Shaping a nanobody against ribosomal protein bL21

The target was the large ribosomal subunit protein bL21 from Chloroflexus aggregans: MYAIIRDRGMQYRVEPGQVLTIDLLKAEPGSQIELGEVLLVGNGEQVKIGSPLVEGAVVRAEVLGEKKGEKIVVFRYRNKTRYRRRTGHRQRYTQIRISEIVA

The starting binder was a nanobody of 118 residues: QVQLVESGGGLVQAGGSLRLSCVVSGSVEDIVFVGWYRQAPGKQRELVAAIVGKHTTAYVDSVKGRFTISKDNAKKTVYLQMNSLKPEDTADYFCNLFYFRKEGKDVWGQGTQVTVSS

Computed backbone of the complex, before any changes:
């Protein structure tokens, strides 16, 4: 069984047991969350599409912790002087484990 | 890097037909989900048609019987044939896909506008 979910503008294909990286959440490791925007649920050749969401469907997951993305270098122009300031930056994410697809 | 380019949108009279194309740069053999979405002004983007796995298709009720999703692996192209178009089909149309063994990540195109006049 799998689902297509939408979370804060991003889509993910998920299966039970999968580890997924999503946009940062304020949630403690070990806490349970629900991802309620389920667009499609598949089980073998049976597919249920939402209009826009599959009614009664939810994806449950356990928060594993925070994860940082790849480091990027950010350059900033401020004026005609071509001043360039190098700043290291890493996007912050939350890692989760999919526990259950309720359809 | 995988890129999607939608085309085939335009202005059409009610009852008319359009075929949207989504050209994929990269391999289409690893695609496990293909979806066509639409977004009307002021509304959320909604999934209207999908191919899941090799052959399984699904459609929302409002387009069932009128729209057909298909793919051509040789041309690296995904199609949406839209027949019997209605003014309520007016929207920006976007294709979206997932590759085999891609861990939850998807790919989007820039969209193509469809306008159906009465």
């Amino acid at each position: 069984m799998y689902a297509i979910i939408r979370d804060r503008g991003m889509q993910y294909r998920v299966e039970p047991g999968q580890v997924l990286t999503i946009d940062l959440l304020k949630a403690e490791p070990g806490s349970q969350i629900e991802l309620g925007e389920v667009l499609l649920v598949g089980n073998g050749e049976q597919v249920k599409i939402g209009s826009p969401l599959v009614e009664g469907a939810v994806v449950r997951a356990e928060v594993l912790g925070e994860k940082k993305g790849e480091k990027i270098v950010v350059f900033r122009y401020r004026n005609k002087t071509r001043y360039r300031r190098r700043t290291g930056h890493r996007q912050r994410y939350t890692q989760i484990r999919i526990s259950e697809i309720v359809a | 890097q995988v890129q999607l380019v939608e085309s085939g949108g335009g202005l059409v009279q009610a009852g008319g037909s359009l075929r949207l194309s989504c050209v994929v740069s990269g391999s289409v053999e690893d695609i496990v989900f293909v979806g066509w979405y639409r977004q009307a002004p002021g509304k959320q983007r909604e999934l209207v048609a999908a191919i899941v796995g090799k052959h399984t298709t699904a459609y929302v009720d409002s387009v069932k019987g009128r729209f057909t999703i298909s793919k051509d692996n040789a041309k690296k192209t995904v199609y949406l044939q839209m027949n019997s178009l209605k003014p309520e089909d007016t929207a920006d149309y976007f294709c979206n896909l997932f590759y085999f063994r891609k861990e939850g990540k998807d790919v989007w195109g820039q969209g193509t506008q469809v306008t159906v006049s009465s």

The site lay mainly on beta strands of the target. Its polar part included Arg6, Gln11 and Arg13, while Ile4, Leu40, Val47 and Ile49 offered hydrophobic surface. The binder met the Gln11 to Arg13 stretch largely through CDR3, and the Leu40 to Ile49 region through CDR2 and the framework. Residues are numbered sequentially along each chain, without an antibody numbering scheme.

Nothing was tested at the bench: all structures and all changes in binding came from a model. Each candidate was built on, and compared with, the best design so far, called the template.

1. Y59G in CDR2 and F98L in CDR3 were together predicted to be harmful. In the template, binder Tyr59 had only grazed target Ile49, whereas Phe98 had rested against target Ile4, Gln11, Tyr12 and Arg13. The candidate could not be placed reliably, so its contacts were unknown. Both substitutions removed an aromatic ring, and neither could be blamed alone.

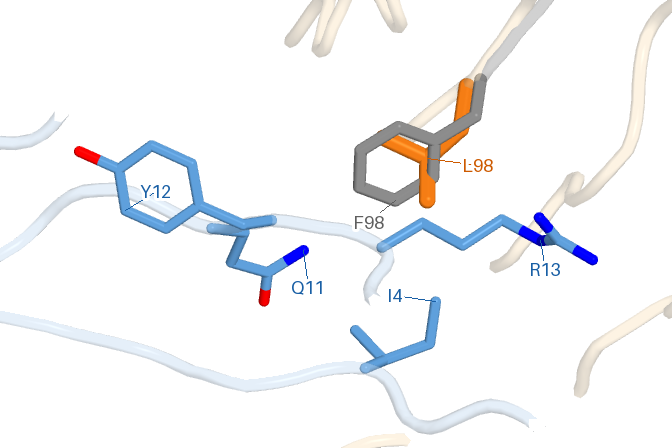
F98L overlaid on the template's pose near target Ile4, Gln11, Tyr12 and Arg13, with the old side chain gray, the new one orange and target residues blue. Here and below, any dashes link polar atoms that lie close in one sampled model; the text goes by what most predictions agree on, which may be fewer bonds.

2. G53D, in CDR2, left predicted affinity about level. Binder Gly53 had made no consistent contact, and the aspartate formed a salt bridge with target Arg13, while binder Phe98 lost its packing against that arginine. The new charge pair may simply have traded one interaction for another. The template was unchanged.

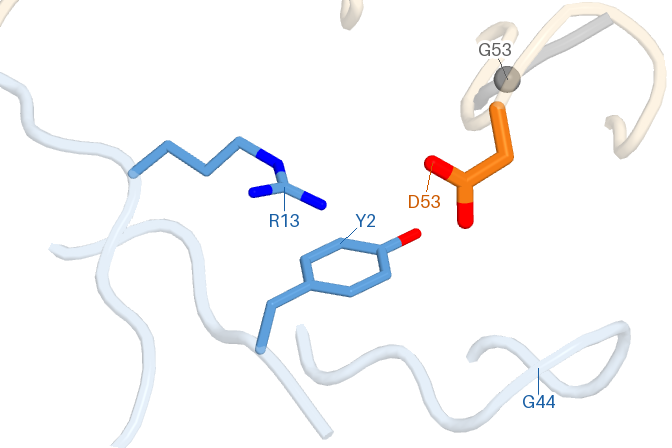
G53D with target Tyr2, Arg13 and Gly44.

3. With V32L in CDR1 and G104Y in CDR3, the candidate was less likely to bind, by the model. Binder Val32 had leaned on target Arg13, and Gly104 had lightly brushed target Gln11 through Arg13. No dependable pose emerged. Two larger side chains near the same strand may have crowded it, though this was only an inference.

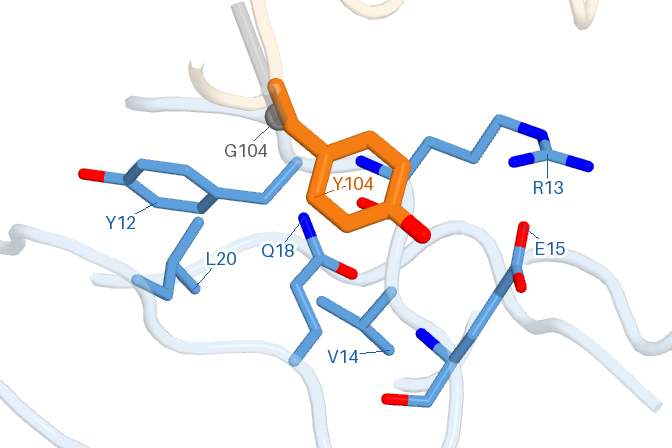
G104Y overlaid on the template's pose, with target Tyr12, Arg13, Val14, Glu15, Gln18 and Leu20.

4. Predicted affinity fell with F98Y and G104R, both in CDR3. The first added a hydroxyl to the ring lying against target Ile4 and Gln11 through Arg13; the second brought a long, positive side chain near target Arg13. A buried hydroxyl or charge repulsion could have been costly, but the pose was too uncertain to tell.

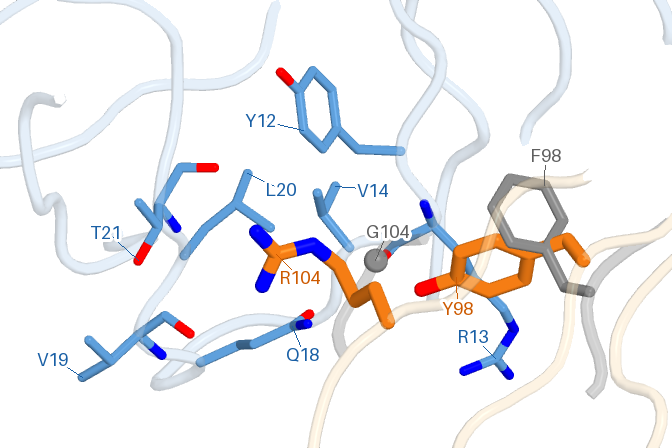
F98Y and G104R overlaid on the template's pose, with target Tyr12, Arg13, Val14 and Gln18 through Thr21.

5. Y59V in CDR2 and F98L in CDR3 were predicted to be very helpful. Binder Val59 grazed target Ile49 as the tyrosine had, and Leu98 kept target Gln11 and Tyr12 while giving up Ile4 and Arg13. These contacts did not explain the gain. Candidate 1 differed only in having glycine at 59, so that position mattered, perhaps because a side chain there steadied the binder's backbone. This candidate became the template.

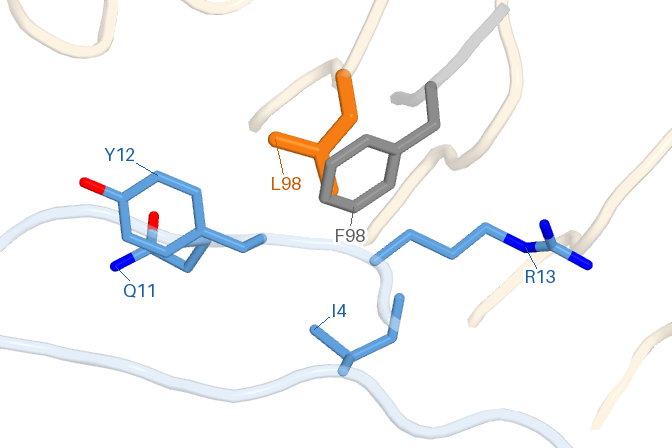
F98L with target Ile4, Gln11, Tyr12 and Arg13.

6. The CDR1 pair V32P and F33I made predicted affinity fall sharply. Binder Pro32 lost the valine's contact with target Arg13, although Ile33 still met target Ile4. Elsewhere, binder Leu98 left target Tyr12, while binder Thr56 and Tyr99 picked up target Val47 and Arg13, respectively. Proline may have distorted the loop, or the smaller residue at 33 may have filled its space poorly.

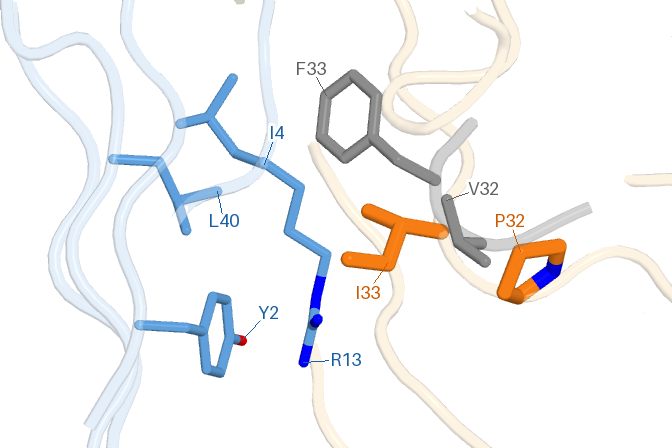
V32P and F33I with target Tyr2, Ile4, Arg13 and Leu40.

7. G104Q, alone in CDR3, was predicted to be helpful. Binder Gly104 had only skimmed target Met10, but the glutamine hydrogen-bonded to the backbone of target Arg13. Binder Val32 also gained a backbone hydrogen bond with Arg13, and binder Glu103 a hydrogen bond to target Thr21. A neutral amide with this reach apparently suited the strand's available backbone groups. The substitution was carried forward.

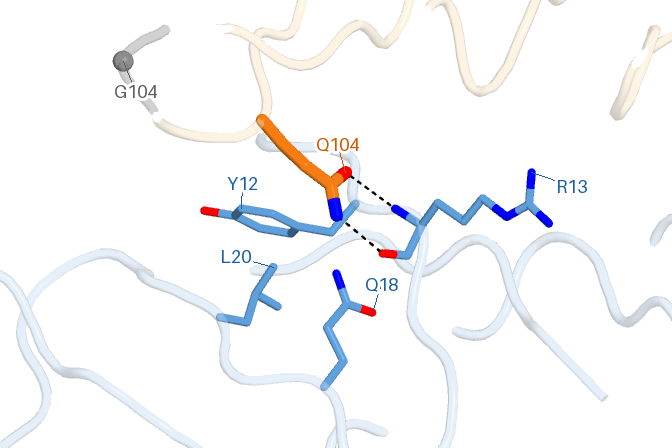
G104Q with target Tyr12, Arg13, Gln18 and Leu20, the old binder overlaid on the new pose.

8. F33M in CDR1 with T57I in CDR2 gave a candidate much less likely to bind, by the model. Binder Phe33 had covered target Ile4; the methionine met target Arg13 instead, and the pose shifted. Position 57 had no lasting contact before or after. Binder Val32 lost its hold on Arg13, and binder Tyr37 traded target Leu39 for a hydrogen bond to target Gln11. Other packing appeared, but a flexible methionine may have been a poor replacement for a rigid ring.

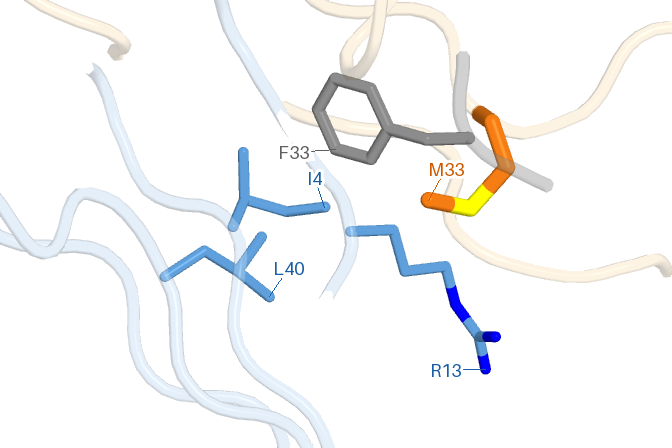
F33M with target Ile4, Arg13 and Leu40.

9. V59Y in CDR2 and D106E in CDR3 were predicted to be harmless, with no clear gain. The restored binder Tyr59 again just reached target Ile49. Glu106 kept the aspartate's packing with target Met10 and its hydrogen bonds to target Gln11, backbone included. It added packing against Gln11 as binder Trp108 lost it, while binder Gln104 gained target Tyr12. The template stayed as it was.

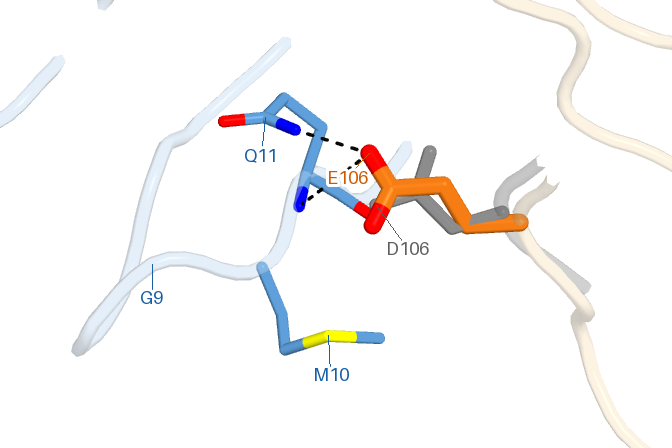
D106E with target Gly9, Met10 and Gln11.

10. Predicted affinity hardly moved with V32I in CDR1 and F100R in CDR3. Binder Ile32 still lay against target Arg13, but without the backbone hydrogen bond. Phe100 had had no regular partner, and its replacement put a positive charge close to that arginine. The mismatch seemed tolerable, perhaps because arginine is flexible or because binder Gln104 gained packing with target Tyr12. Neither substitution was kept.

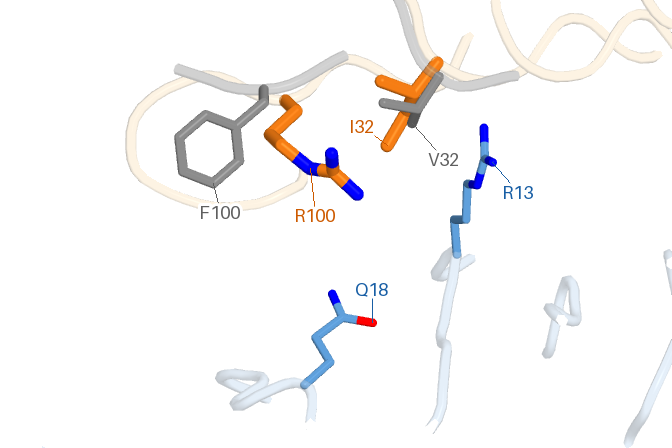
V32I and F100R with target Arg13 and Gln18.

11. With A58G in CDR2 and D106E in CDR3, predicted affinity rose. Binder Ala58 had sat against target Val47 and Ile49, which the glycine only brushed, and binder Val52 gained contact with target Arg13. Glu106 again preserved the bonds to target Gln11 and took over the packing there from binder Trp108. Removing a methyl group may have let CDR2 settle differently, but neither substitution was tried alone. Both entered the template.

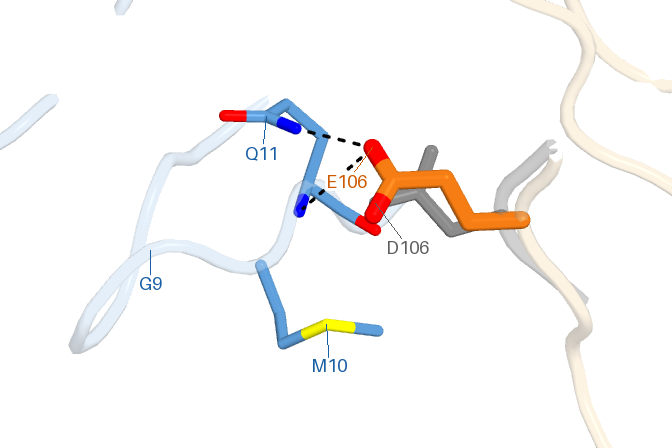
D106E with target Gly9, Met10 and Gln11.

12. T56N and G58Y, both in CDR2, were predicted to be very harmful. Binder Thr56 had packed with and hydrogen-bonded to Glu45 in a target loop, and the asparagine did neither. Tyr58 reached target Val47, but binder Val52 lost target Leu40, binder Asp61 lost its salt bridge to target Lys48, and binder Val32 lost its backbone bond to target Arg13. The large ring may have wedged the surfaces apart, although losing the threonine could also have mattered.

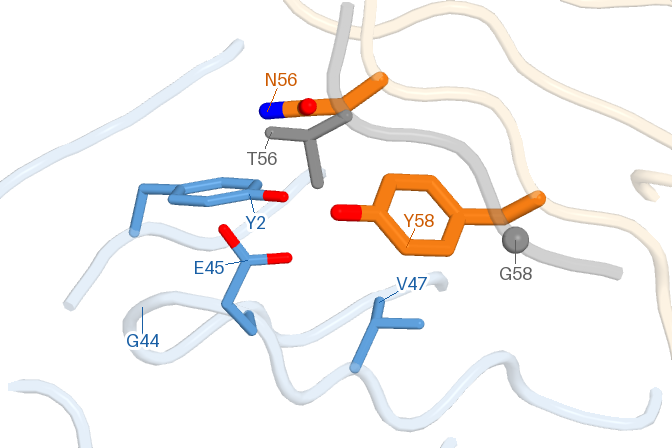
T56N and G58Y with target Tyr2, Gly44, Glu45 and Val47.

13. The charge reversal E103R, in CDR3, made little difference to predicted affinity. Binder Glu103 had hydrogen-bonded to target Thr21 and formed a salt bridge with target Lys67. The arginine instead lay along target Thr21 and Tyr93, hydrogen-bonding to the latter. Backbone hydrogen bonds involving binder Val32, Arg45 and Glu106 disappeared, so the new contacts may merely have balanced the losses. The template kept its glutamate.

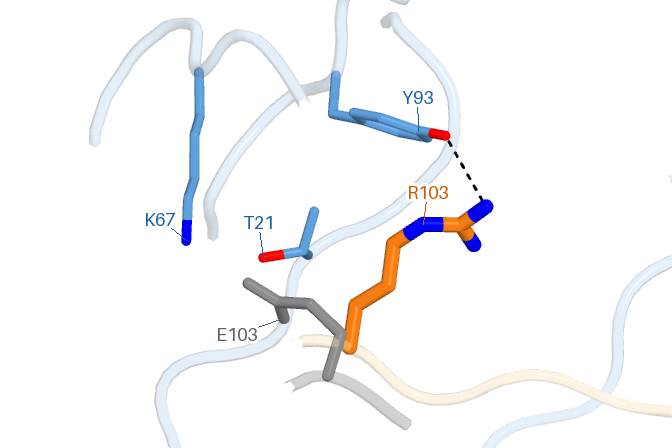
E103R with target Thr21, Lys67 and Tyr93.

14. V32I in CDR1 with G53D in CDR2 was about as likely to bind as the template, by the model. Binder Ile32 retained packing with target Arg13 but not the backbone bond, and Asp53 turned a faint contact with that arginine into a salt bridge. Binder Phe33, Tyr37 and Asn96 gained contacts with target Gln11, while binder Arg45, Val52 and Leu98 each lost an interaction. As in candidate 2, the salt bridge came with no net benefit, and the template stood.

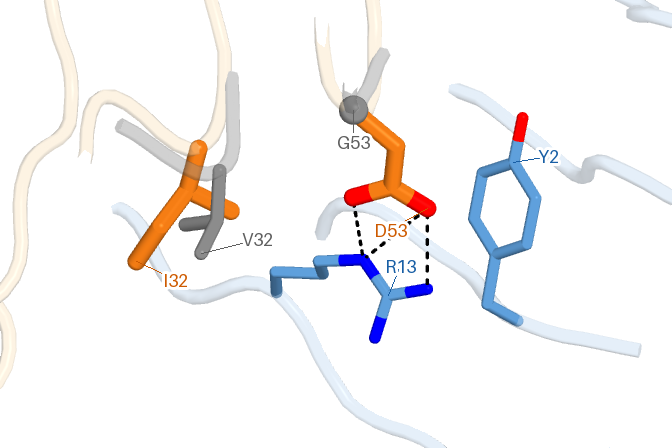
V32I and G53D with target Tyr2 and Arg13.

15. T57I alone, in CDR2, was predicted to be harmless and no better. Threonine and isoleucine both lay at the very edge of contact with target Val47, so the added hydrophobic surface had little to meet. Although the template had changed since candidate 8, this pointed to F33M as the likelier cause of that earlier drop. The threonine was retained.

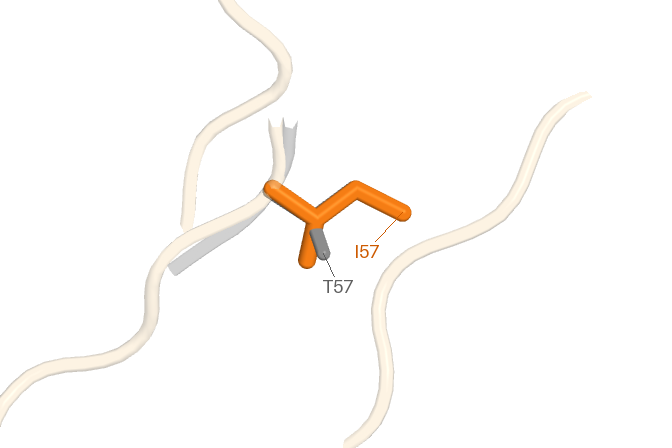
T57I, with no target residue near enough to be drawn.

16. Predicted affinity declined with V32K in CDR1 and Q104H in CDR3. Binder Lys32 lay against the like-charged target Arg13 and lost the backbone bond. His104 kept the glutamine's bond to the Arg13 backbone and its contact with target Tyr12, but no longer packed with Arg13. Binder Glu103 and Arg45 lost their bonds to target Thr21 and Arg6, and binder Tyr37 left target Leu39, though it and binder Asn96 bonded to target Gln11. Repulsion or the shorter histidine could have been responsible.

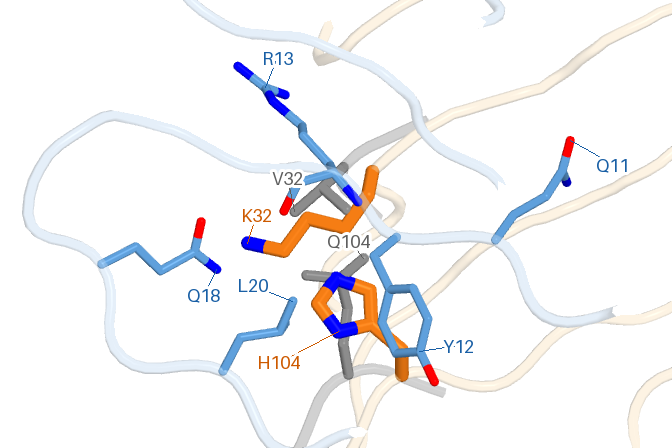
V32K and Q104H with target Gln11, Tyr12, Arg13, Gln18 and Leu20.

17. V32D in CDR1 and A50L in CDR2 were predicted to be strongly harmful. Binder Val32 had held target Arg13, and Ala50 had sat just within reach of target Leu40 and Ile49. The model found no convincing placement for this candidate. Aspartate might have complemented the arginine, but it replaced a nonpolar contact, and leucine may have been too large for the space at 50.

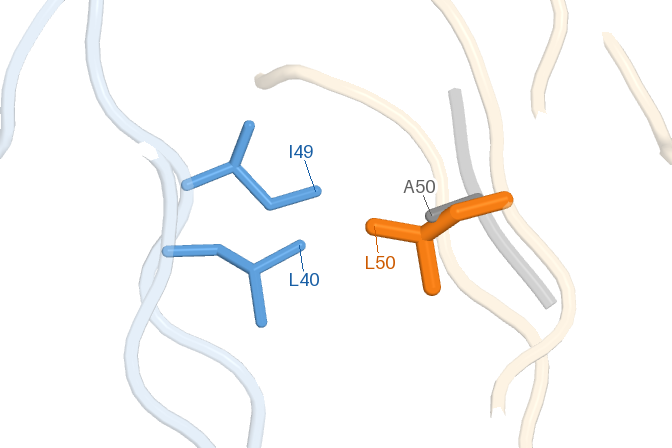
A50L overlaid near target Leu40 and Ile49.

The best design was candidate 11, which carried A58G, Y59V, F98L, G104Q and D106E. It had a confidently modelled interface and was predicted to be far more likely to bind than the start.

Its sequence was: QVQLVESGGGLVQAGGSLRLSCVVSGSVEDIVFVGWYRQAPGKQRELVAAIVGKHTTGVVDSVKGRFTISKDNAKKTVYLQMNSLKPEDTADYFCNLLYFRKEQKEVWGQGTQVTVSS

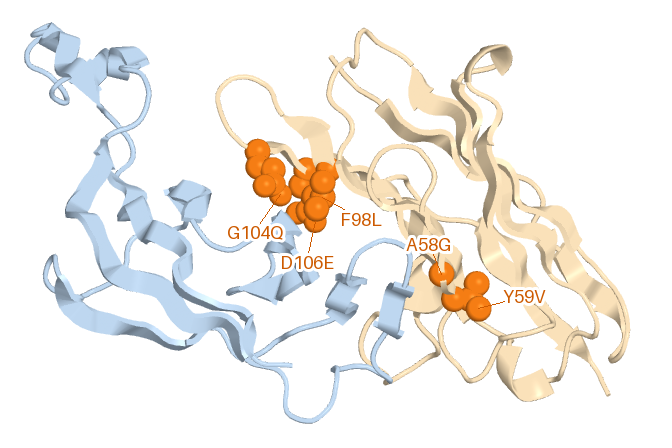
The final complex, with the target pale blue, the binder pale orange and the side chains that differ from the start as orange spheres.

The predictions favored a binder that followed the target's Met10 to Arg13 stretch with both packing and hydrogen bonds. Glutamine at binder position 104 reached the Arg13 backbone and was the only substitution to help on its own. An acidic residue at 106 bonded to Gln11, and leucine at 98 lay against Gln11 and Tyr12. In CDR1, position 32 suited valine or isoleucine beside Arg13, and 33 was best left as phenylalanine over target Ile4.

On the hydrophobic side, the favored arrangement had binder Tyr37, Leu47, Val52 and Val60 covering target Leu39, Leu40 and Ile49, with small residues at 50 and 58 and valine or tyrosine at 59. Binder Thr56, Asp61 and Arg45 added polar links to target Glu45, Lys48 and Arg6. Positions 57, 100 and 103 tolerated the changes tried, and a salt bridge from 53 to Arg13 brought no predicted gain.

The predictions argued against glycine at 59. Less firmly, because these changes came in pairs, they also disfavored proline, leucine or a charge at 32, losing the ring at 33, asparagine at 56, bulk at 50 or 58, tyrosine at 98, and tyrosine, arginine or histidine at 104.